Arginines and a Tryptophan: Designing a Binder for an Acetyltransferase Surface

A tryptophan lying on the face of a strand is the landmark of this site: a broad, flat, aromatic surface with charged and polar neighbours. It belongs to the [Ribosomal protein bS18]-alanine N-acetyltransferase from Proteinivorax, an enzyme that acetylates the N-terminal alanine of a ribosomal protein. The sequence used may be one domain of it.

Target: MGQYTITPMEDRHISAVVDIEKAVFPNPWSRDAFEKEINENHLANYFVVLHNQKPIGFIGGWFILDECHITNVAVLPSYRRKGLAKKMIAALLELCRAKGVSSVTLEVRASNKGAQKLYKGAGFEVMGVRKAYYTDNNEDALLMWLTEL

The binder was a minibinder of 92 residues, and it began as follows.

Starting design: MLLVRATIRVIDSPDAEPEEIPVTFVADPDDPEDVDAMYDELEAIIPPGAVVEVVSVTAEAADEDDPESAEYLIALFRRFIFRNYGPGRRYQ

Folding the sequences together gives this model.
Amino acid sequence: MGQYTITPMEDRHISAVVDIEKAVFPNPWSRDAFEKEINENHLANYFVVLHNQKPIGFIGGWFILDECHITNVAVLPSYRRKGLAKKMIAALLELCRAKGVSSVTLEVRASNKGAQKLYKGAGFEVMGVRKAYYTDNNEDALLMWLTEL
Amino acid sequence: MLLVRATIRVIDSPDAEPEEIPVTFVADPDDPEDVDAMYDELEAIIPPGAVVEVVSVTAEAADEDDPESAEYLIALFRRFIFRNYGPGRRYQ
């Protein structure tokens, strides 16, 4: 079976990751920005999910002292609702455990009930609010934490 | 107190030419008011809805300091940019 695999993001994946960005965002990050993130940001740990060896989603987090700060979880729209985001979160959490990380945190839009449910299912809990955190519409962010790894 | 020096590349709209902007902050990463002030200054510089990429960022102390504190402040800077102006902001 093994139709989907999750592996650390490498330079060879970046072209496909940029394609994911272009499919999802009107102003995607440049290839150079992703190259710097995975090669020069030593705190960053990114994974891709592959379908037949092609990246169709990614997750990233920054390991800061004993914490992991999830930066993004993205899956191409045509590959959603297959549990892939949940699998990517699980892979990142396995790395957190292996590295002795004691807690994981993220911000999520107050209106994004789907992502909130996904993170709650992985054991995250809402522990705070950053008011007007998202500058596009002044939406609050929920601060979610996972403290039992 | 740490001195943060960064260069950000700002794309104001889909067809706009990118602009590289040098920015400098002084902040104590353990002081939430200092960190919030850094965020406020970034919001004042960056147009709402713009896409931003971090070209470079460093943090240094005026005297001997903890390298972990510098890494933490850099991470706070990068996370703020990523969350508000980066590739994930529209879905998270």

The landmark is the target's Trp62. In the starting model, the binder's second helix lay across it, with Arg78, Arg79 and Phe82 packed against the ring. Nearby, the binder's Arg79 and Arg83 paired with the target's Glu107, and the binder's C-terminal tail ran alongside the target's Arg109. Replacements were tried in turn on the best design so far, called the template. Structures and outcomes alike were computed, not measured: they are what a prediction model expects, and real binding may differ.

1. Binding was evaluated for Glu53→Lys with Tyr85→Phe, which was predicted to hurt binding. Glu53, on a binder strand, had no lasting contact with the target, while Tyr85, late in the second helix, only grazed the target's Thr135. Neither new side chain was placed reliably. Phenylalanine lacks tyrosine's hydroxyl and lysine reverses glutamate's charge, but the contacts do not show which change mattered, or why. The template stayed as it was.

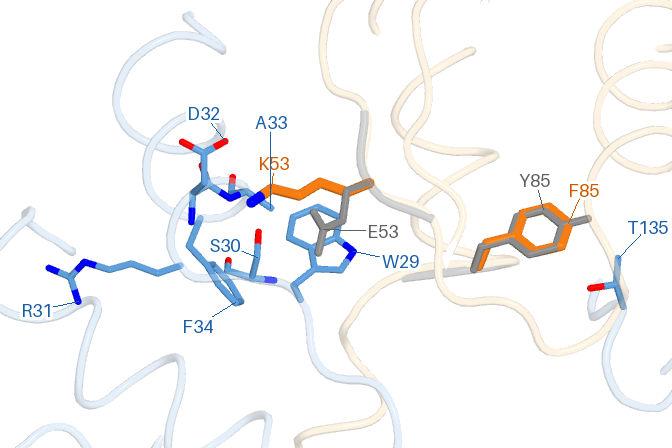
Close-up of Glu53→Lys and Tyr85→Phe, the variant laid onto the earlier design's pose, near the target's Trp29, Phe34 and Thr135; old side chains are gray, new ones orange and target residues blue. The close-ups each come from a single predicted structure, whose polar contacts are dashed; the discussion ignores those that don't recur across predictions.

2. So, the variant with Glu53→Gln and Asn84→Asp versus the template: the variant was predicted to bind weaker. Asn84 sat near the end of the second helix, lightly touching the target's Tyr133, Tyr134 and Thr135. Aspartate is close to asparagine in size but carries a negative charge, and the model found no dependable position for it. That charge may have suited this polar loop poorly, though Gln53 changed at the same time and the two effects cannot be separated. The template was kept.

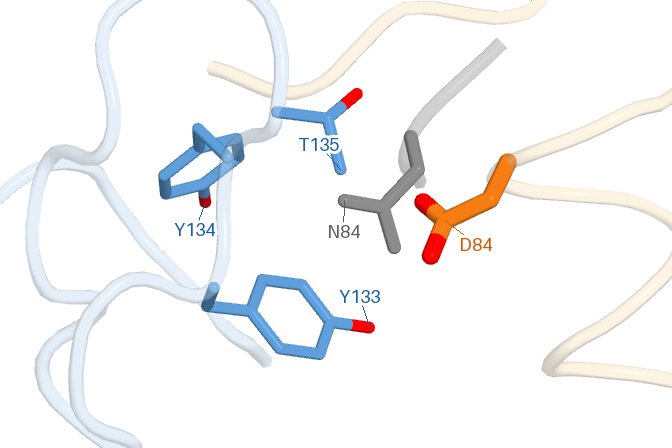
Close-up of Asn84→Asp beside the target's Tyr133, Tyr134 and Thr135.

3. The variant with Asn84→Gln and Arg90→Asn looked, by prediction, like a much better binder than the template. Gln84 packed on the target's Tyr133 and its side chain hydrogen-bonded to that residue's backbone, where Asn84 had only brushed the loop. Arg90, in the C-terminal tail, had made no steady contact; Asn90 lightly touched the target's Phe25 and Asn27. The whole pose also shifted, bringing a salt bridge from the binder's Asp40 to the target's Arg130 and a hydrogen bond from Pro87's backbone to the target's Trp29. Glutamine's extra length probably helped it reach the loop, but the gain belongs to the pair. Both replacements were carried forward into a new template.

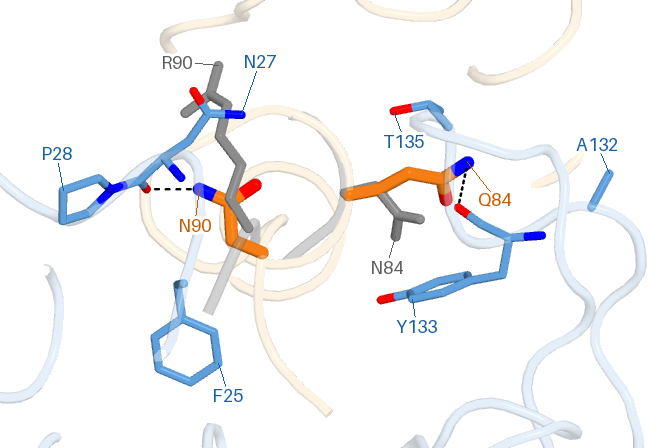
Close-up of Asn84→Gln and Arg90→Asn, the old binder laid onto the new pose, with the target's Phe25, Asn27, Tyr133 and Thr135.

4. With Arg83→Glu in place, the binder was now predicted to bind the target far less readily. Arg83, on the second helix, had formed a salt bridge with the target's Glu107, hydrogen-bonded to that residue's backbone and to Tyr134, and packed on Tyr133. Glu83 had no trustworthy placement. The likely reason is charge: a glutamate here faces another glutamate, so attraction gives way to repulsion. The template kept Arg83.

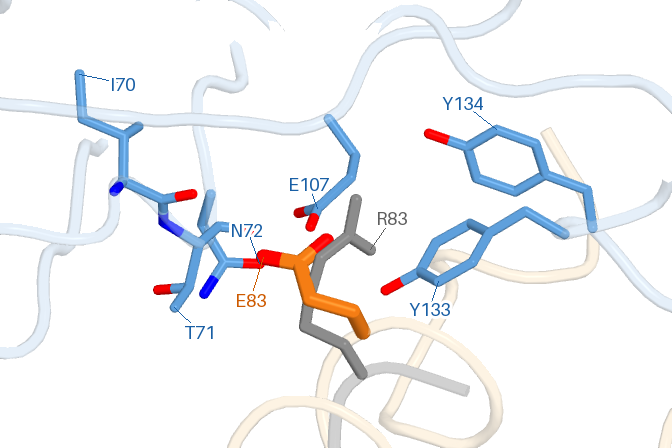
Close-up of Arg83→Glu near the target's Glu107, Tyr133 and Tyr134.

5. Binding was evaluated for Gln84→Glu with Pro87→Asp, which was predicted to hurt binding badly. Gln84 had been holding the target's Tyr133 by packing and by a side-chain hydrogen bond to its backbone. Pro87, just beyond the helix, had packed on the target's Trp29 and hydrogen-bonded to it through its own backbone. Neither replacement was positioned with confidence. Both introduced a negative charge where there had been none, a plausible cause, but the pair leaves the blame undivided. The template was unchanged.

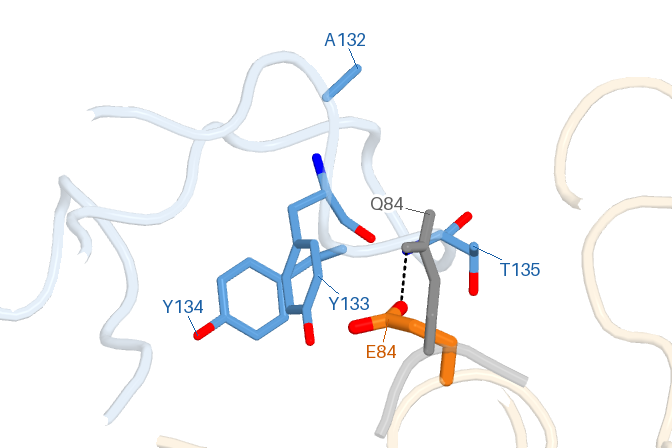
Close-up of Gln84→Glu beside the target's Ala132, Tyr133, Tyr134 and Thr135.

6. So, the variant with Arg79→Met and Gln92→Asn versus the template: the variant was predicted to bind weaker. Arg79, mid-helix, had packed on the target's Trp62 and His69, formed a salt bridge with Glu107 and hydrogen-bonded to the backbone of Ile70. Met79 kept the packing and added Thr71, but lost both polar links. At the last residue of the tail, Asn92 kept its hydrogen bonds to the backbones of Glu107 and Arg109 but lost contact with Val108, Tyr119 and Tyr134. Methionine, being uncharged, cannot replace the salt bridge, which may account for part of the loss; the share due to Asn92 is unknown. The template stood.

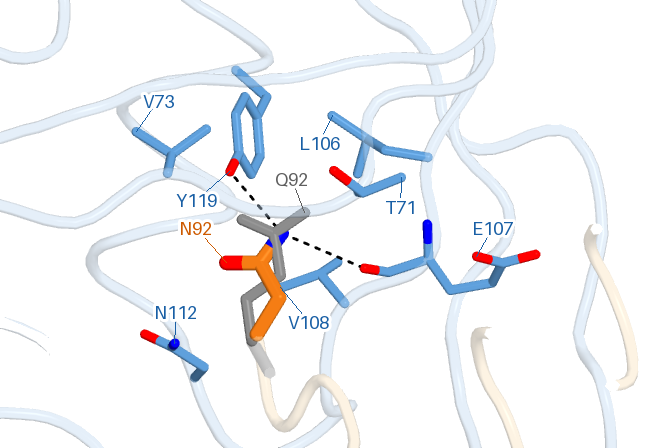
Close-up of Gln92→Asn among the target's Glu107, Val108 and Tyr119.

7. The Tyr91→Arg variant looked, by prediction, like a better binder than the template. In the tail, Tyr91 had packed on the target's Phe25, Trp29 and Asn72 and hydrogen-bonded to Glu21 and Trp29. Arg91 gave up the contacts with Trp29 and Asn72, yet it formed a salt bridge with Glu21, kept Phe25, and hydrogen-bonded through its side chain to the backbone of Asn27. The neighbouring Asn90 also gained hydrogen bonds to the target's Thr135 and Asp136. A positive charge opposite Glu21 is the simplest explanation. Arg91 joined Gln84 and Asn90 in the new template.

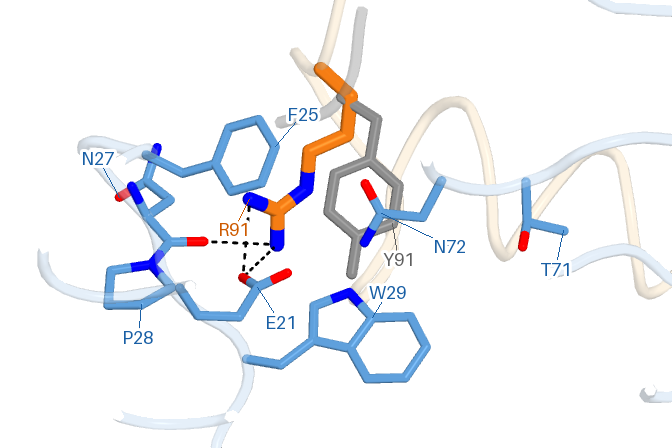
Close-up of Tyr91→Arg with the target's Glu21, Phe25, Asn27 and Trp29.

8. With Asp30→Asn in place, the binder was predicted to bind the target about as before. Residue 30 lay in a binder loop with no steady contact to the target, and asparagine made none either. Removing a charge this far from the interface would be expected to matter little. The template was retained.

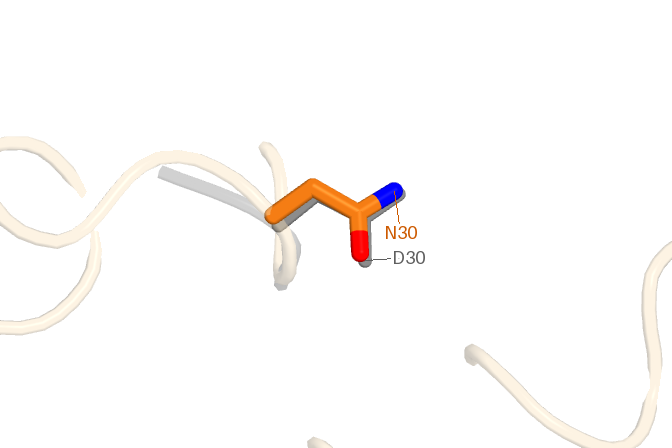
Close-up of Asp30→Asn, with no target residue close enough to be drawn.

9. Binding was evaluated for Leu76→His, which was predicted to hurt binding badly. Leu76, on the second helix, had only skimmed the target's Ile64 and His69. His76 did more on paper, packing on Ile64 and hydrogen-bonding to the target's Glu67. Meanwhile, the binder's Arg83 lost its packing on Tyr133 and its hydrogen bond to Tyr134. That disturbance may explain part of the fall, but the contacts at position 76 itself do not. Leu76 remained in the template.

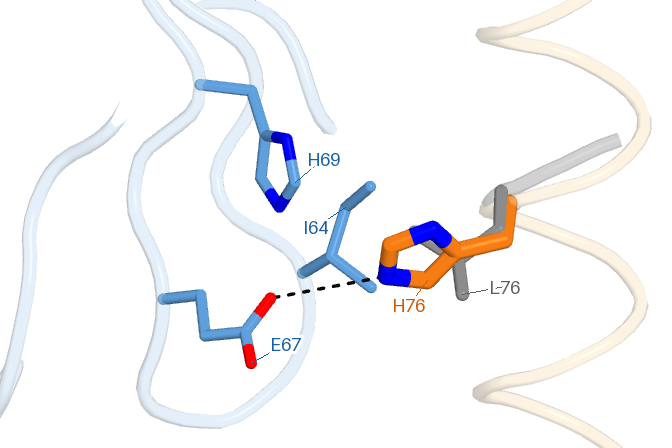
Close-up of Leu76→His beside the target's Ile64, Glu67 and His69.

10. So, the variant with Arg78→Lys and Phe80→Leu versus the template: the variant was predicted to bind weaker. Arg78 had packed on the target's Trp62, and Lys78 still did. Phe80, also on the second helix, had lightly touched the target's Arg130 and Tyr133; Leu80 made no steady contact, and the binder's Glu43 lost its salt bridge with Arg130. Lysine keeps the charge but not arginine's flat end group, which may stack better on an aromatic ring. Leucine gave up an aromatic ring too, so the cause stays shared. The template did not change.

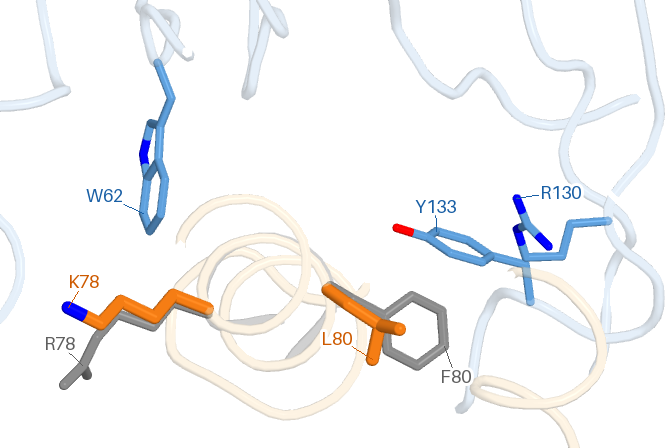
Close-up of Arg78→Lys and Phe80→Leu near the target's Trp62, Arg130 and Tyr133.

11. The Arg78→Ile variant looked, by prediction, like a much worse binder than the template. Ile78 still packed on the target's Trp62, so touching the ring was evidently not enough. Farther away, the binder's Asp40 and Glu43 lost their salt bridges with the target's Arg130, although Arg91 picked up packing on Trp29 and Asn72. Isoleucine has neither arginine's charge nor its flat end group, a reasonable explanation for the direction of the change. Arg78 was kept.

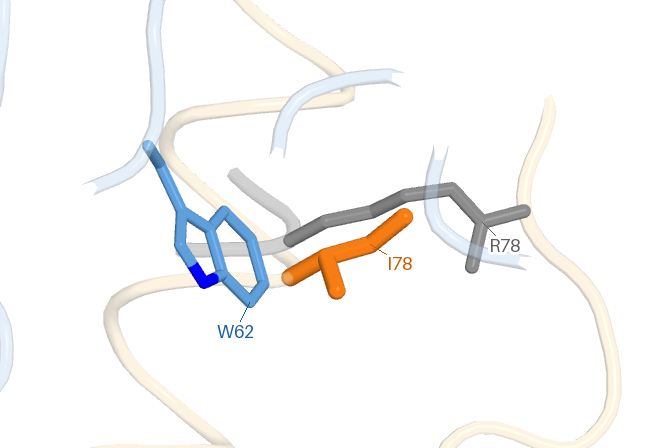
Close-up of Arg78→Ile against the target's Trp62.

12. With Arg78→Ala in place, the binder was now predicted to bind the target less readily. Ala78 scarcely reached the target's Trp62, and the binder's Arg83 lost its packing on Glu107 and Tyr133 and its hydrogen bond to Tyr134. Alanine is probably too small to cover the ring. The contacts do not explain why isoleucine, which covered more of it, was predicted to do worse still. The template again kept arginine.

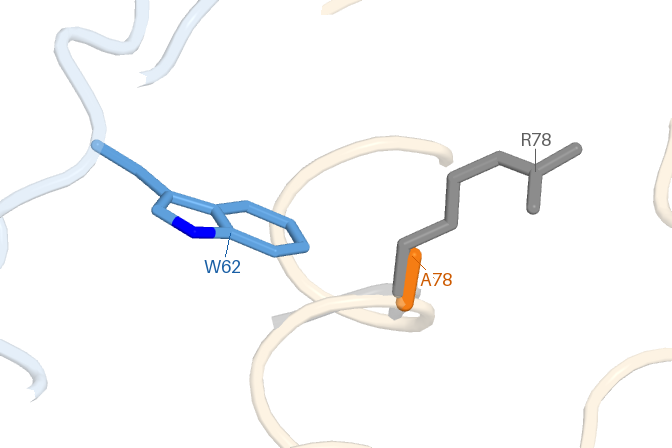
Close-up of Arg78→Ala against the target's Trp62.

13. Binding was evaluated for Glu68→Trp with Arg91→Val, which was predicted to hurt binding badly. At the start of the helix's contact surface, Trp68 packed on the target's Leu65 just as Glu68 had. Val91 lost the salt bridge with Glu21 along with the contacts to Phe25 and Asn27, and merely grazed Arg109 and Tyr134. Valine's short, uncharged side chain cannot pair with Glu21, a likely contributor, but the tryptophan cannot be cleared. Neither replacement entered the template.

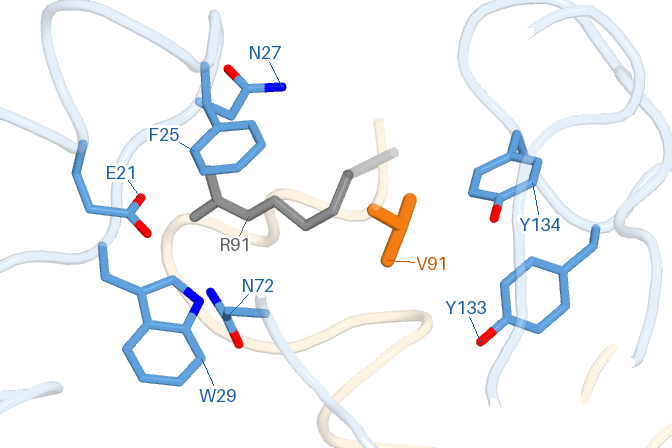
Close-up of Arg91→Val near the target's Glu21, Phe25 and Asn27.

14. So, the variant with Gly49→Pro and Glu68→Asp versus the template: the variant was predicted to bind much weaker. Gly49, in a binder loop, had barely met the target's Thr135, and Pro49 lost even that. Asp68 still packed on Leu65. Elsewhere, the binder's Asp40 and Glu43 lost their salt bridges with the target's Arg130, and Arg91 lost its backbone hydrogen bond to Arg109. Extra bulk at the glycine may have disturbed the fit, though the pair does not settle it. The template was left alone.

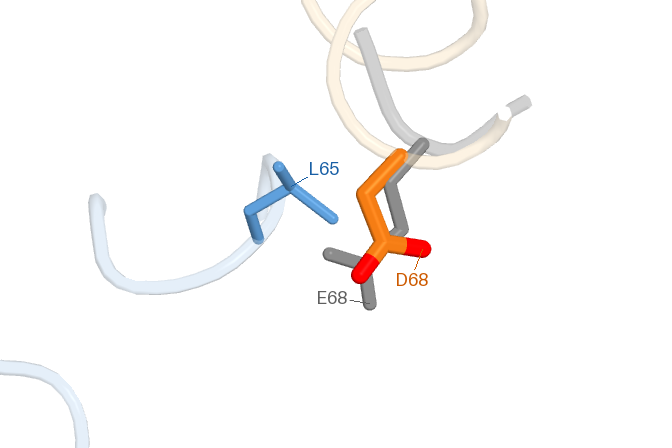
Close-up of Glu68→Asp beside the target's Leu65.

15. The variant with Leu76→Phe and Arg91→Gln looked, by prediction, like a much worse binder than the template. Neither new side chain was placed reliably, so the model offers no replacement contacts to study. What was at stake is clearer: Arg91's salt bridge with the target's Glu21 and its hold on Phe25 and Asn27. Glutamine is polar but uncharged, so it could not restore that salt bridge; how much the bulkier Phe76 added is unknown. Both original residues stayed.

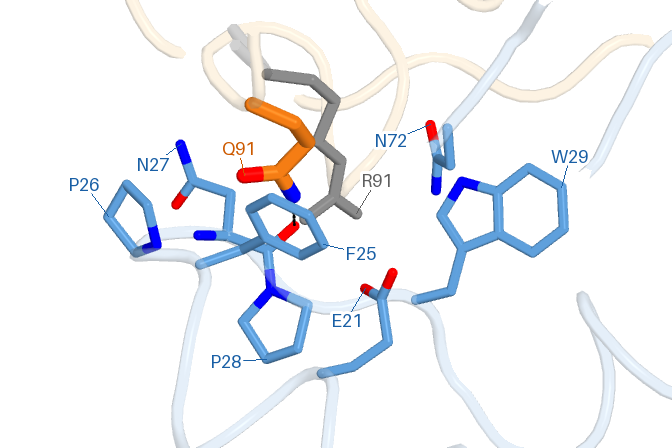
Close-up of Arg91→Gln among the target's Glu21, Phe25, Asn27 and Trp29.

16. With Glu33→Asp in place, the binder was predicted to bind the target about as before. Residue 33, on the first helix, made no steady contact with either side chain. The replacement kept the charge and only shortened the side chain, away from the target, so little change would be expected. The template was retained.

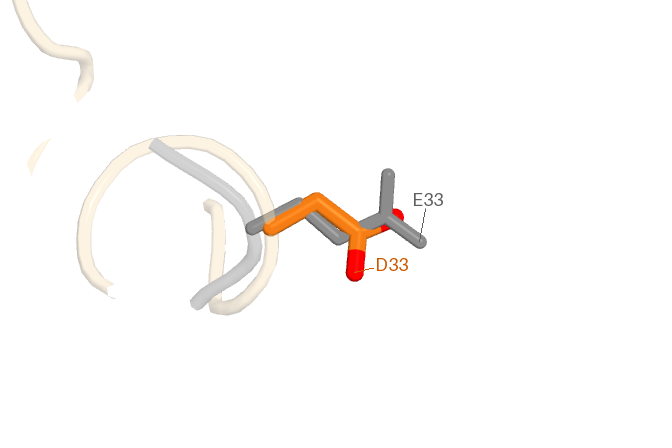
Close-up of Glu33→Asp, with no target residue close enough to be drawn.

17. Binding was evaluated for Gly49→Tyr, which was predicted to hurt binding badly. Gly49 had only a faint contact with the target's Thr135, and the large Tyr49 was given no dependable position. Bulk is the likely problem, since glycine has no side chain and the space beside this loop may be tight. Here the replacement stood alone, so the predicted loss belongs to it. Gly49 was kept.

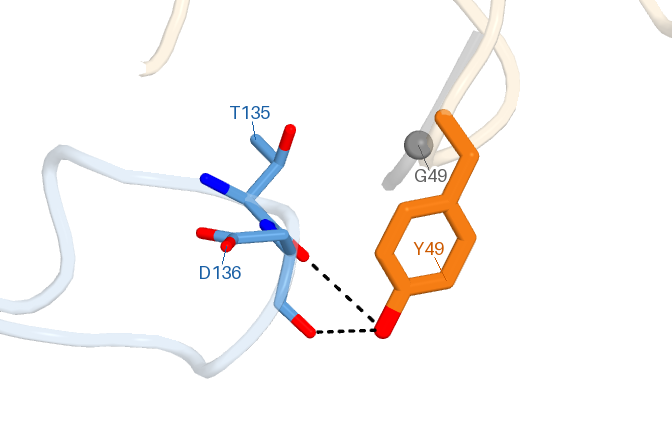
Close-up of Gly49→Tyr near the target's Thr135 and Asp136.

The best design was therefore the one carrying Asn84→Gln, Arg90→Asn and Tyr91→Arg, predicted to bind far better than the starting design.

Final design: MLLVRATIRVIDSPDAEPEEIPVTFVADPDDPEDVDAMYDELEAIIPPGAVVEVVSVTAEAADEDDPESAEYLIALFRRFIFRQYGPGRNRQ

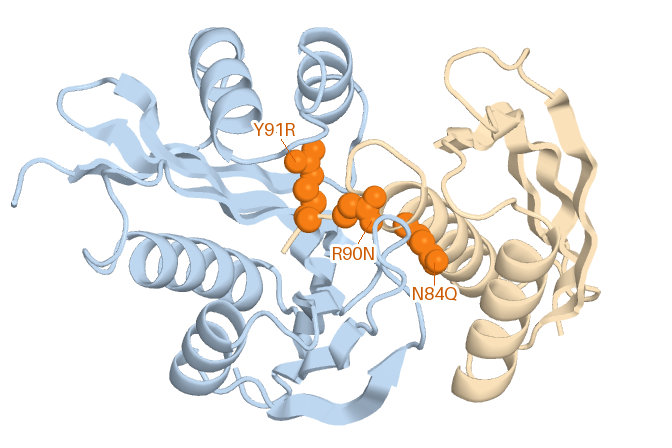
The whole final complex, with the target pale blue, the binder pale orange, and the side chains that differ from the start shown as orange spheres.

What does this target want from a binder? The predictions favor a helix laid across Trp62, with arginines set around the ring. At position 78, arginine was favored over isoleucine and alanine, each tried alone, and over lysine, tried beside another change. At 83, a positive charge facing the target's Glu107 appeared essential, and glutamate was strongly disfavored. Arginine at 79 makes a similar pairing, though its one test was shared with a change at 92.

In the tail, the predictions favor arginine at 91, where it meets Glu21. It surpassed tyrosine in a clean comparison; valine and glutamine also fell short, but with other replacements present. At 84, an uncharged glutamine long enough to reach Tyr133's backbone looks best, while aspartate and glutamate both accompanied losses, again in pairs. The first helix offers Asp36, Asp40 and Glu43 to the target's Arg130, a sensible match of charges that was never tested directly.

The predictions advise against acids near Glu107, bulk at Gly49, and histidine at Leu76, even where a new contact seems to be on offer. Positions 30 and 33, away from the target, tolerated the mild replacements tried there. The broader lesson is that a contact count can mislead: Ile78 still touched Trp62 and His76 gained a hydrogen bond, yet both variants were predicted to bind much more weakly.